Scientist: A glutamine on one strand of the target touches all three binding loops of the starting nanobody. The target is an S24 family peptidase from Parabacteroides, possibly just one domain of it.

Target sequence: MKTNFEDIREAGYCYAAFRVVGDSMDNGLRDSFEDGDKLLVLPVSIEELKEGQSGFWVLEVGSSILFKQITKYDRGSETIVCHSLNPNYKDISVSVGQINKAYRVVQRRSKHTLYPAYEDI

Starting nanobody: QVQLQESGGGLVQPGGSLRLSCAASGSTISNLIVGWYRQAPGKQREPVAISFTLGVTLYAEPVKGRFTISRDNAQNKVYLQMNSLKPEDTAVYYCWLLDFNRNTDSWGQGTQVTVSS

A model of the two together, with the target as the first chain:
């Protein structure tokens, strides 16, 4: 899911924003992600994804958009292990060949922030 | 209003090292994008290194492998370790931060780094 954050740049890099939907990345701790949180992401190529970088990612897989932690890349099967921080969700394996777009998550904004995004420009 | 104060610049010979430090006041940096820019005489200010809150860092191509950005959220400081310095690294270096939620940024006053034999 994307937002209308077309004015997010400033560091000289191309980036986008997504809004978290659901609770799969919410484990109840302050460092996890709640429904309604916003994510600043950097688009990366599938070749960069294959370099085995762990961390938080937004992945377009078929018609679905997934927000997960990548914990492992299996080079033999060319699959990644996607982990949800909420323990009620199982890890899933995703074939790299099924991924249309990949975004590395670099920053989170809590939904509880009261600052208006556009009113103080 | 966030205020930034750089330190650690100076004159160094090629191949040498410097560590820049940036103290932030007026707000915590834990949820801010922070970085270093530089401006050489007659050139536009350019990004050098950027640190995001979720452990991602970006470096300009000419400094990859030689410079390391780090942050200390507890002491509200940002650092730039500069190794294997070259004459082309000569510039005024600026500490920079961006509040992504407010779309506002802040700049330090700059510290001069001069690399010459």
């Amino acid at each position: 899911m994307k937002t209308n954050f077309e004015d997010i740049r400033e560091a000289g890099y191309c980036y986008a924003a997504f809004r978290v939907v659901g609770d799969s990345m919410d484990n109840g701790l302050r460092d996890s992600f709640e429904d309604g949180d916003k994510l600043l992401v950097l688009p990366v190529s599938i070749e960069e994804l294959k370099e085995g970088q762990s961390g938080f990612w937004v992945l377009e897989v078929g018609s679905s958009i997934l927000f997960k932690q990548i914990t492992k890349y299996d080079r033999g099967s060319e699959t990644i292990v996607c982990h949800s921080l909420n323990p009620n969700y199982k890890d899933i394996s995703v074939s790299v060949g099924q991924i249309n777009k990949a975004y590395r998550v670099v920053q989170r904004r809590s939904k509880h922030t009261l600052y208006p995004a556009y009113e103080d420009i | 209003q966030v205020q930034l104060q750089e330190s650690g610049g100076g004159l160094v010979q090629p191949g040498g090292s410097l560590r820049l430090s940036c103290a932030a006041s007026g707000s915590t940096i834990s949820n801010l994008i922070v970085g270093w820019y530089r401006q050489a005489p007659g050139k536009q200010r350019e990004p050098v290194a950027i640190s995001f809150t979720l452990g991602v860092t970006l470096y300009a191509e000419p400094v990859k492998g030689r410079f390391t950005i780090s942050r200390d959220n507890a002491q509200n400081k940002v650092y730039l370790q500069m190794n294997s310095l070259k004459p082309e690294d000569t510039a005024v270096y600026y500490c920079w931060l961006l509040d992504f939620n407010r779309n506002t940024d802040s700049w330090g006053q700059g510290t001069q780094v001069t690399v010459s034999s």

Counting sequentially along each chain, without an antibody numbering scheme, that glutamine is Gln107. What surrounds it?

Colleague: Every structure and outcome here is a model's prediction, not a measurement. The nanobody's CDR1 loop meets Gln107, while CDR2 covers the target's Val106, Leu40 and Tyr13, and CDR3 reaches from its Phe5 to Tyr115.

Scientist: Substitutions are always in the nanobody, and each mutant is compared with the best design so far. What is the predicted verdict on Thr53→His + Tyr59→Met + Asn103→Leu?

Colleague: Neutral; binding is about flat, so the starting design stays. In CDR2, Thr53 rests against the target's Gln107 and Tyr59 grazes its Tyr13, while Asn103 in CDR3 has no stable partner. The mutant's placement is too uncertain to explain the tie.

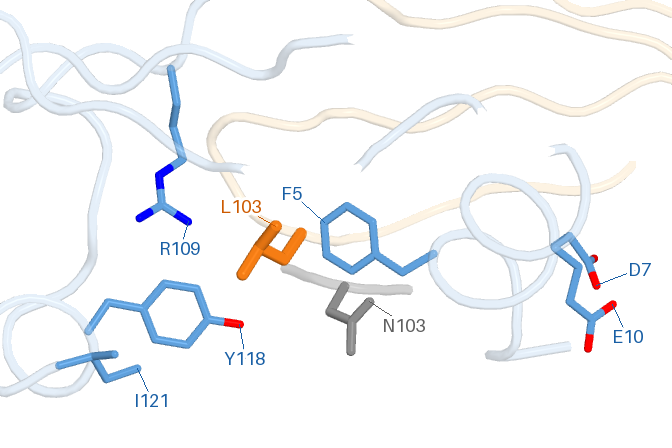
Asn103→Leu near the target's Phe5, Arg109 and Tyr118, with the old side chain gray, the new one orange and target residues blue. The close-ups each come from a single predicted structure, whose polar contacts are dashed; the description keeps to bonds found in a majority of the models.

Scientist: Is predicted binding lower or higher after Phe100→Trp?

Colleague: Much higher, and Trp100 is carried forward. In CDR3, phenylalanine contacts the target's Phe5, Leu40 and Gln107. With tryptophan the nanobody shifts, giving up Phe5 but adding Lys38, Leu39, Arg108 and Arg109, plus a backbone hydrogen bond to Arg109. The larger ring probably covers more of these two strands.

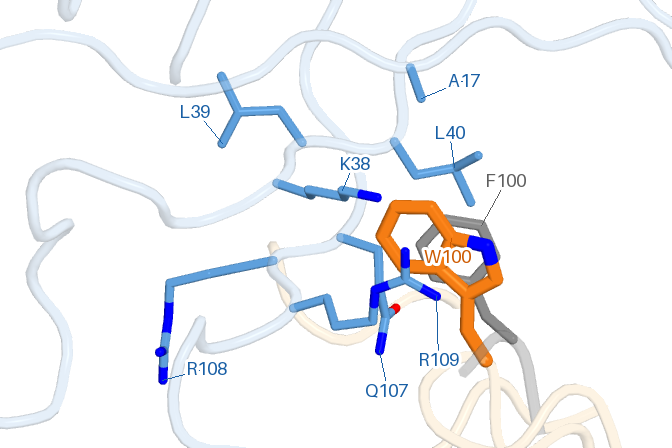
Phe100→Trp with the target's Lys38 to Leu40 and Gln107 to Arg109.

Scientist: Is Phe52→Arg + Leu54→Ser + Trp96→Tyr expected to sacrifice binding strength?

Colleague: Yes, a great deal. Phe52 sits on the target's Leu40 and Val106, Leu54 nestles against its Phe33 and Val105 to Gln107, and Trp96 only brushes its Arg9. No reliable arrangement emerges for the mutant. Charged and polar groups plausibly suit this greasy patch poorly, though no substitution is isolated.

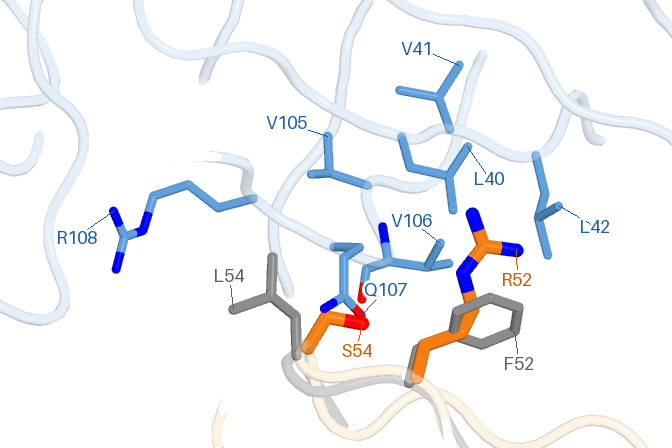
Phe52→Arg + Leu54→Ser laid onto the earlier pose, near the target's Leu40, Val106 and Gln107.

Scientist: Is Ile33→Asn + Phe52→Val + Tyr59→Val predicted to be the better binder?

Colleague: No, far worse. Ile33 in CDR1 leans on the target's Gln107, Phe52 covers its Leu40 and Val106, and Tyr59 is peripheral. The new contacts are unresolved, but all three substitutions remove nonpolar surface, which may leave too little to bury.

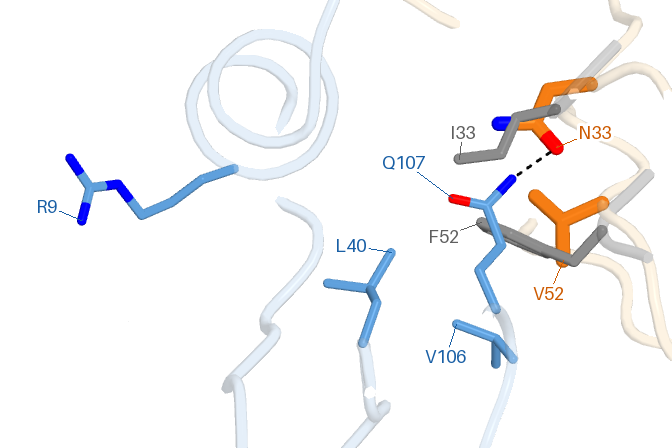
Phe52→Val + Ile33→Asn with the target's Leu40, Val106 and Gln107.

Scientist: What verdict do the predictions give Phe52→Trp?

Colleague: Unfavourable; binding goes down. The ring keeps the target's Val106 but trades Leu40 for Tyr15 and Leu42. CDR3 gains contacts with the target's Tyr115 and Tyr118, yet these do not compensate. I infer that phenylalanine fits the space over Leu40 better.

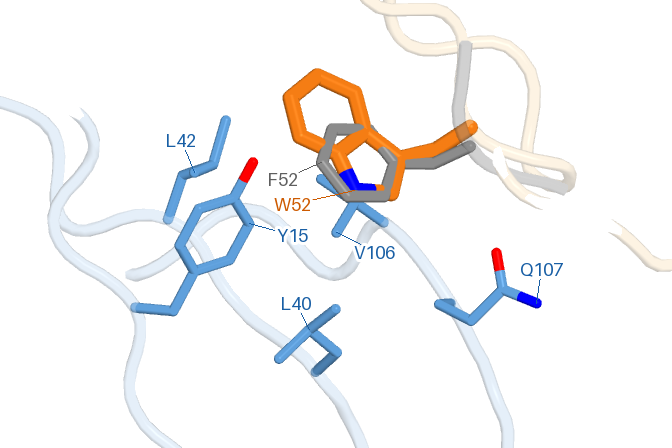
Phe52→Trp with the target's Tyr15, Leu40, Leu42 and Val106.

Scientist: Does computed binding end up lower or higher after Ser27→Gly + Leu98→Phe + Asn101→Gln?

Colleague: Higher, and all three are kept. Position 27 has no lasting contact either way. Phe98 reaches the target's Asn4 and Phe5, where leucine had no steady partner. Asn101 hydrogen-bonds to the target's Thr113, whereas the longer Gln101 bonds to the backbone of Ser110 and His112. The nanobody's Lys64 also gains a hydrogen bond to the target's Tyr13, while Trp100 loses its bond to Arg109. This mutant alone cannot divide the credit.

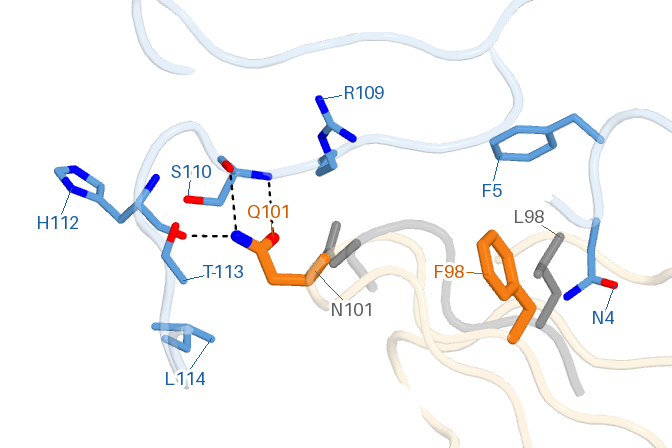
Asn101→Gln + Leu98→Phe with the target's Asn4, Phe5, Ser110 and His112.

Scientist: Does Val56→Asn + Leu58→Met + Asp105→Tyr cost any predicted strength?

Colleague: Yes, a lot. Val56 lies against the target's Arg104 and Val106, Leu58 against its Tyr13 and Leu42, and Asp105 hydrogen-bonds to its Asn4. The mutant cannot be placed with confidence, so lost packing and a lost hydrogen bond both remain possible causes.

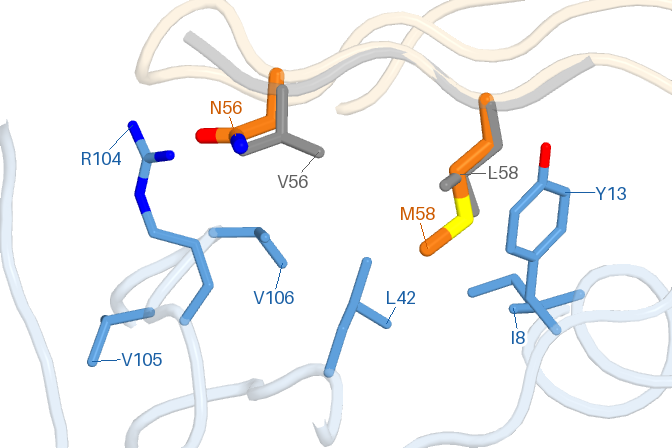
Leu58→Met + Val56→Asn laid onto the earlier pose, near the target's Tyr13, Leu42, Arg104 and Val106.

Scientist: Would Ile33→Gly + Thr53→Val + Trp100→Leu be the better binder in the model?

Colleague: No, much worse, with no dependable pose. In the best design so far, Ile33 and Trp100 both touch the target's Phe5 and Gln107, and Thr53 hydrogen-bonds to Gln107. Glycine removes a side chain, valine a hydroxyl and leucine a broad ring, so together they probably strip support from around that glutamine.

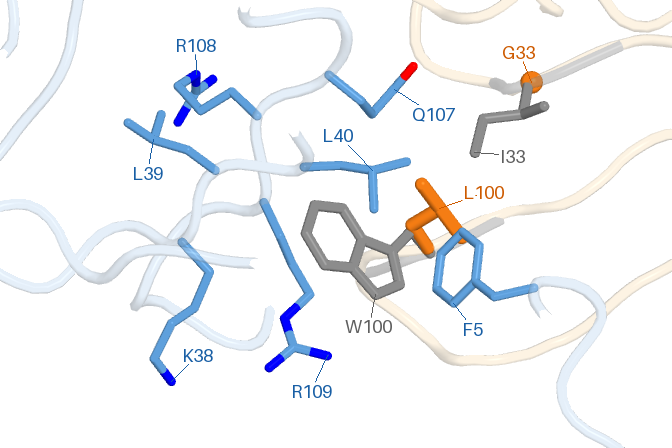
Trp100→Leu + Ile33→Gly laid onto the earlier pose, near the target's Phe5, Leu40 and Gln107.

Scientist: What is the computed verdict on Phe52→Leu + Leu58→Val + Arg102→Phe?

Colleague: Strongly unfavourable; binding goes down. Phe52 spans the target's Ile8, Leu40 and Val106, Leu58 meets its Tyr13 and Leu42, and Arg102 rests on its Tyr115. Where the replacements sit is uncertain. Both CDR2 positions stay hydrophobic but shrink, so size may matter too, though the arginine's loss could also contribute.

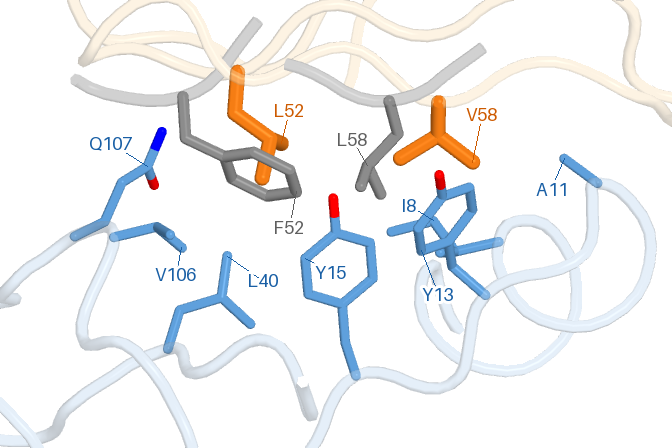
Phe52→Leu + Leu58→Val with the target's Ile8, Tyr13, Leu40 and Val106.

Scientist: Is binding expected to be lower or higher after Leu54→Trp + Trp100→Asp + Gln101→Tyr?

Colleague: Far lower, and no convincing complex forms in the model. Three well-connected residues change at once: Leu54 beside the target's Phe33, Trp100 across its strands, and Gln101 at its Ser110 and His112. Aspartate might seem suited to the nearby target arginines, but it offers little of tryptophan's packing surface.

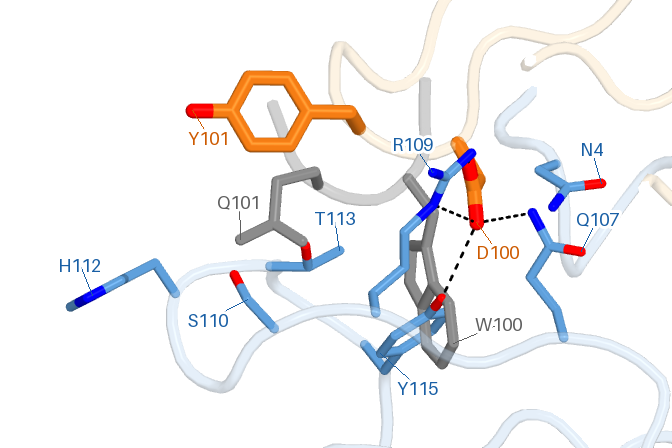
Trp100→Asp + Gln101→Tyr with the target's Gln107, Arg109, Ser110 and His112.

Scientist: Does Leu54→Asn + Trp100→Phe + Gln101→Asn give up predicted strength?

Colleague: Yes, heavily, and the pose is unresolved. Positions 100 and 101 return to their starting residues, presumably undoing the wider packing and the bonds to the target's Ser110 and His112. Asparagine at 54 also puts a polar amide where leucine meets the target's Phe33 and valines.

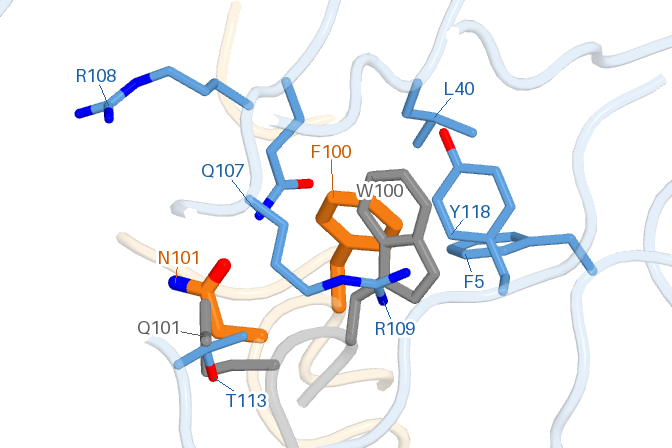
Trp100→Phe + Gln101→Asn with the target's Phe5, Leu40, Gln107 and Thr113.

Scientist: Is Leu58→Phe + Tyr59→Phe + Trp100→Ile predicted to bind better?

Colleague: No, far worse. Ile100 keeps the target's Leu40, Gln107 and Arg109, even bonding to Arg109 through the backbone, but misses Phe5, Lys38, Leu39 and Arg108. Phe58 trades the target's Leu42 for Ala11, and position 59 loses its backbone hydrogen bond to Tyr13. The nanobody's Asn31 and Lys64 lose hydrogen bonds too. Thinner packing at 100 is a likely contributor.

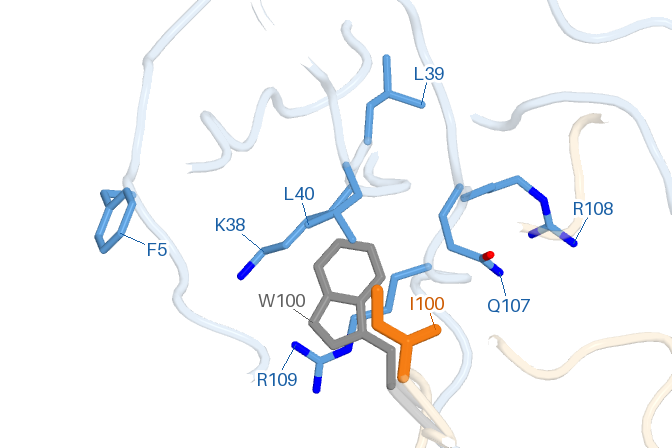
Trp100→Ile with the target's Phe5, Lys38 to Leu40 and Gln107 to Arg109.

Scientist: How do the predictions judge Gln101→Asn alone?

Colleague: Unfavourably; binding goes down. One methylene shorter, asparagine loses the bonds to the backbone of the target's Ser110 and His112, and lies against Arg109, Thr113 and Tyr115 instead. The nanobody shifts, taking Phe52 off the target's Leu40 and Ile33 off its Phe5. Glutamine's reach therefore seems to be part of the earlier gain.

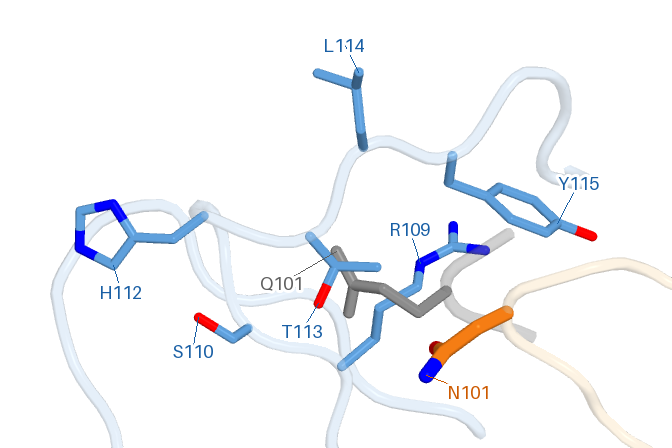
Gln101→Asn with the target's Arg109, Ser110, His112, Thr113 and Tyr115.

Scientist: Is modelled binding lower or higher after Leu54→Met?

Colleague: Much lower. Methionine keeps leucine's partners and its backbone-to-backbone hydrogen bond with the target's Val106, and adds the target's Phe56, so local contacts do not explain the drop. The cost may lie in an accompanying shift, which breaks Thr53's hydrogen bonds to the target's Gln107 and Ile33's contact with its Phe5.

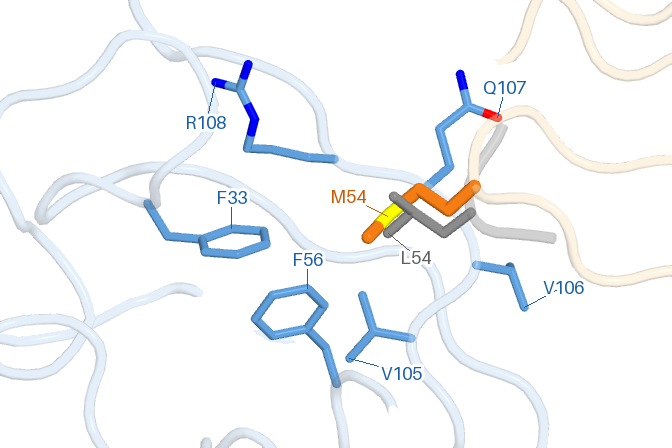
Leu54→Met with the target's Phe33, Phe56 and Val105 to Gln107.

Scientist: Would Asn103→Lys be expected to sacrifice strength?

Colleague: Yes, it weakens binding. Asparagine has no stable partner, while lysine forms a salt bridge with the target's Glu6 and touches its Tyr118. But the nanobody moves: Ile33 and Phe98 leave the target's Phe5, and Lys64 loses its bond to Tyr13. An ion pair at the edge apparently cannot repay those losses.

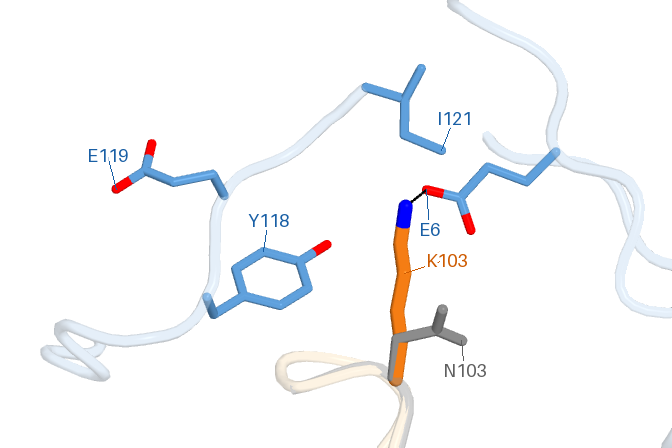
Asn103→Lys with the target's Glu6 and Tyr118, the old binder laid onto the new pose.

Scientist: Is Leu54→Val predicted to make the better binder?

Colleague: No, a far worse one, without a trustworthy pose. Valine is shorter and branches next to the backbone, so it may fall short of the target's Phe33 or disturb the pairing with its Val106. Since methionine also fares badly, this spot seems to need leucine's particular shape.

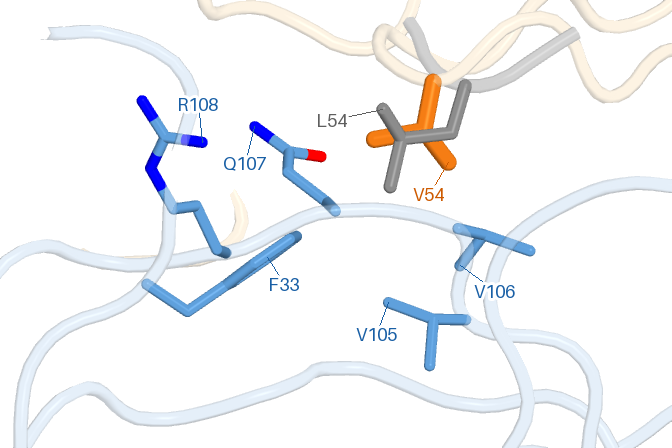
Leu54→Val with the target's Phe33 and Val105 to Arg108.

Scientist: What is the predicted verdict on Thr53→Met + Leu58→Ile + Phe98→Leu?

Colleague: Strongly favourable; binding goes up, and all three are kept. Met53 gives up threonine's side-chain hydrogen bond to the target's Gln107, keeps the backbone one and extends to Arg108. Ile58 holds the target's Tyr13 but releases Leu42. Leu98, the starting residue again, keeps the target's Phe5 and swaps Asn4 for Lys2. The nanobody's Ile50 and Trp96 gain the target's Asp7, while Leu54 loses Gln107. Better overall seating may explain the gain, but no substitution can claim it alone.

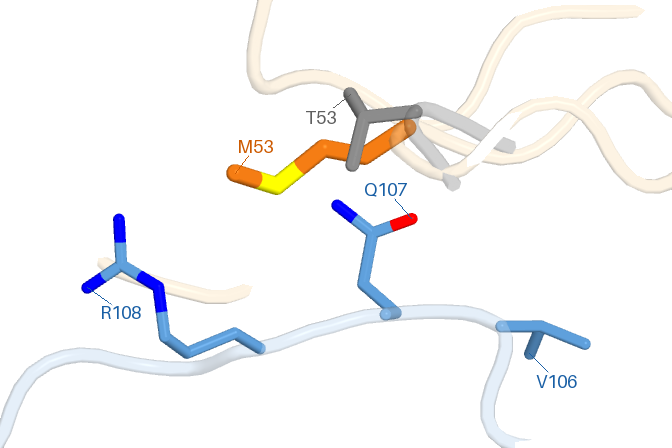
Thr53→Met with the target's Val106, Gln107 and Arg108.

Scientist: Which design comes out best overall?

Colleague: That one, with a confidently modelled interface and predicted binding far above the start. It carries Ser27→Gly + Thr53→Met + Leu58→Ile + Phe100→Trp + Asn101→Gln.

Final nanobody: QVQLQESGGGLVQPGGSLRLSCAASGGTISNLIVGWYRQAPGKQREPVAISFMLGVTIYAEPVKGRFTISRDNAQNKVYLQMNSLKPEDTAVYYCWLLDWQRNTDSWGQGTQVTVSS

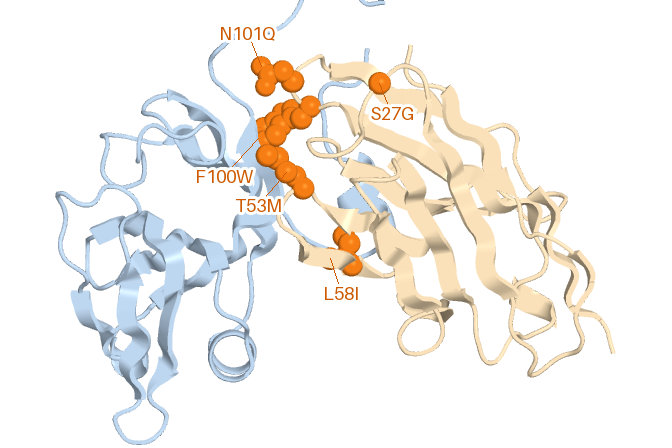
The final complex, with the target pale blue, the binder pale orange and side chains that differ from the start as orange spheres.

Scientist: So what does this target want from a binder?

Colleague: The predictions favour closely fitted hydrophobic side chains on its strands. The clearest cases are the nanobody's Trp100 across the target's Lys38 to Leu40 and Gln107 to Arg109, Leu54 beside its Phe33 and Val106, and Phe52 over its Leu40. At 101 they favour glutamine, long enough to bond to the backbone of the target's Ser110 and His112.

Met53, Ile58 and Leu98 do well as a group, and Ile33 and Val56 supply packing, though none is tested alone. The predictions argue against shrinking position 100, shortening 101, enlarging 52, replacing Leu54 even with similar residues, or adding a peripheral salt bridge that pulls the nanobody off the target's Phe5.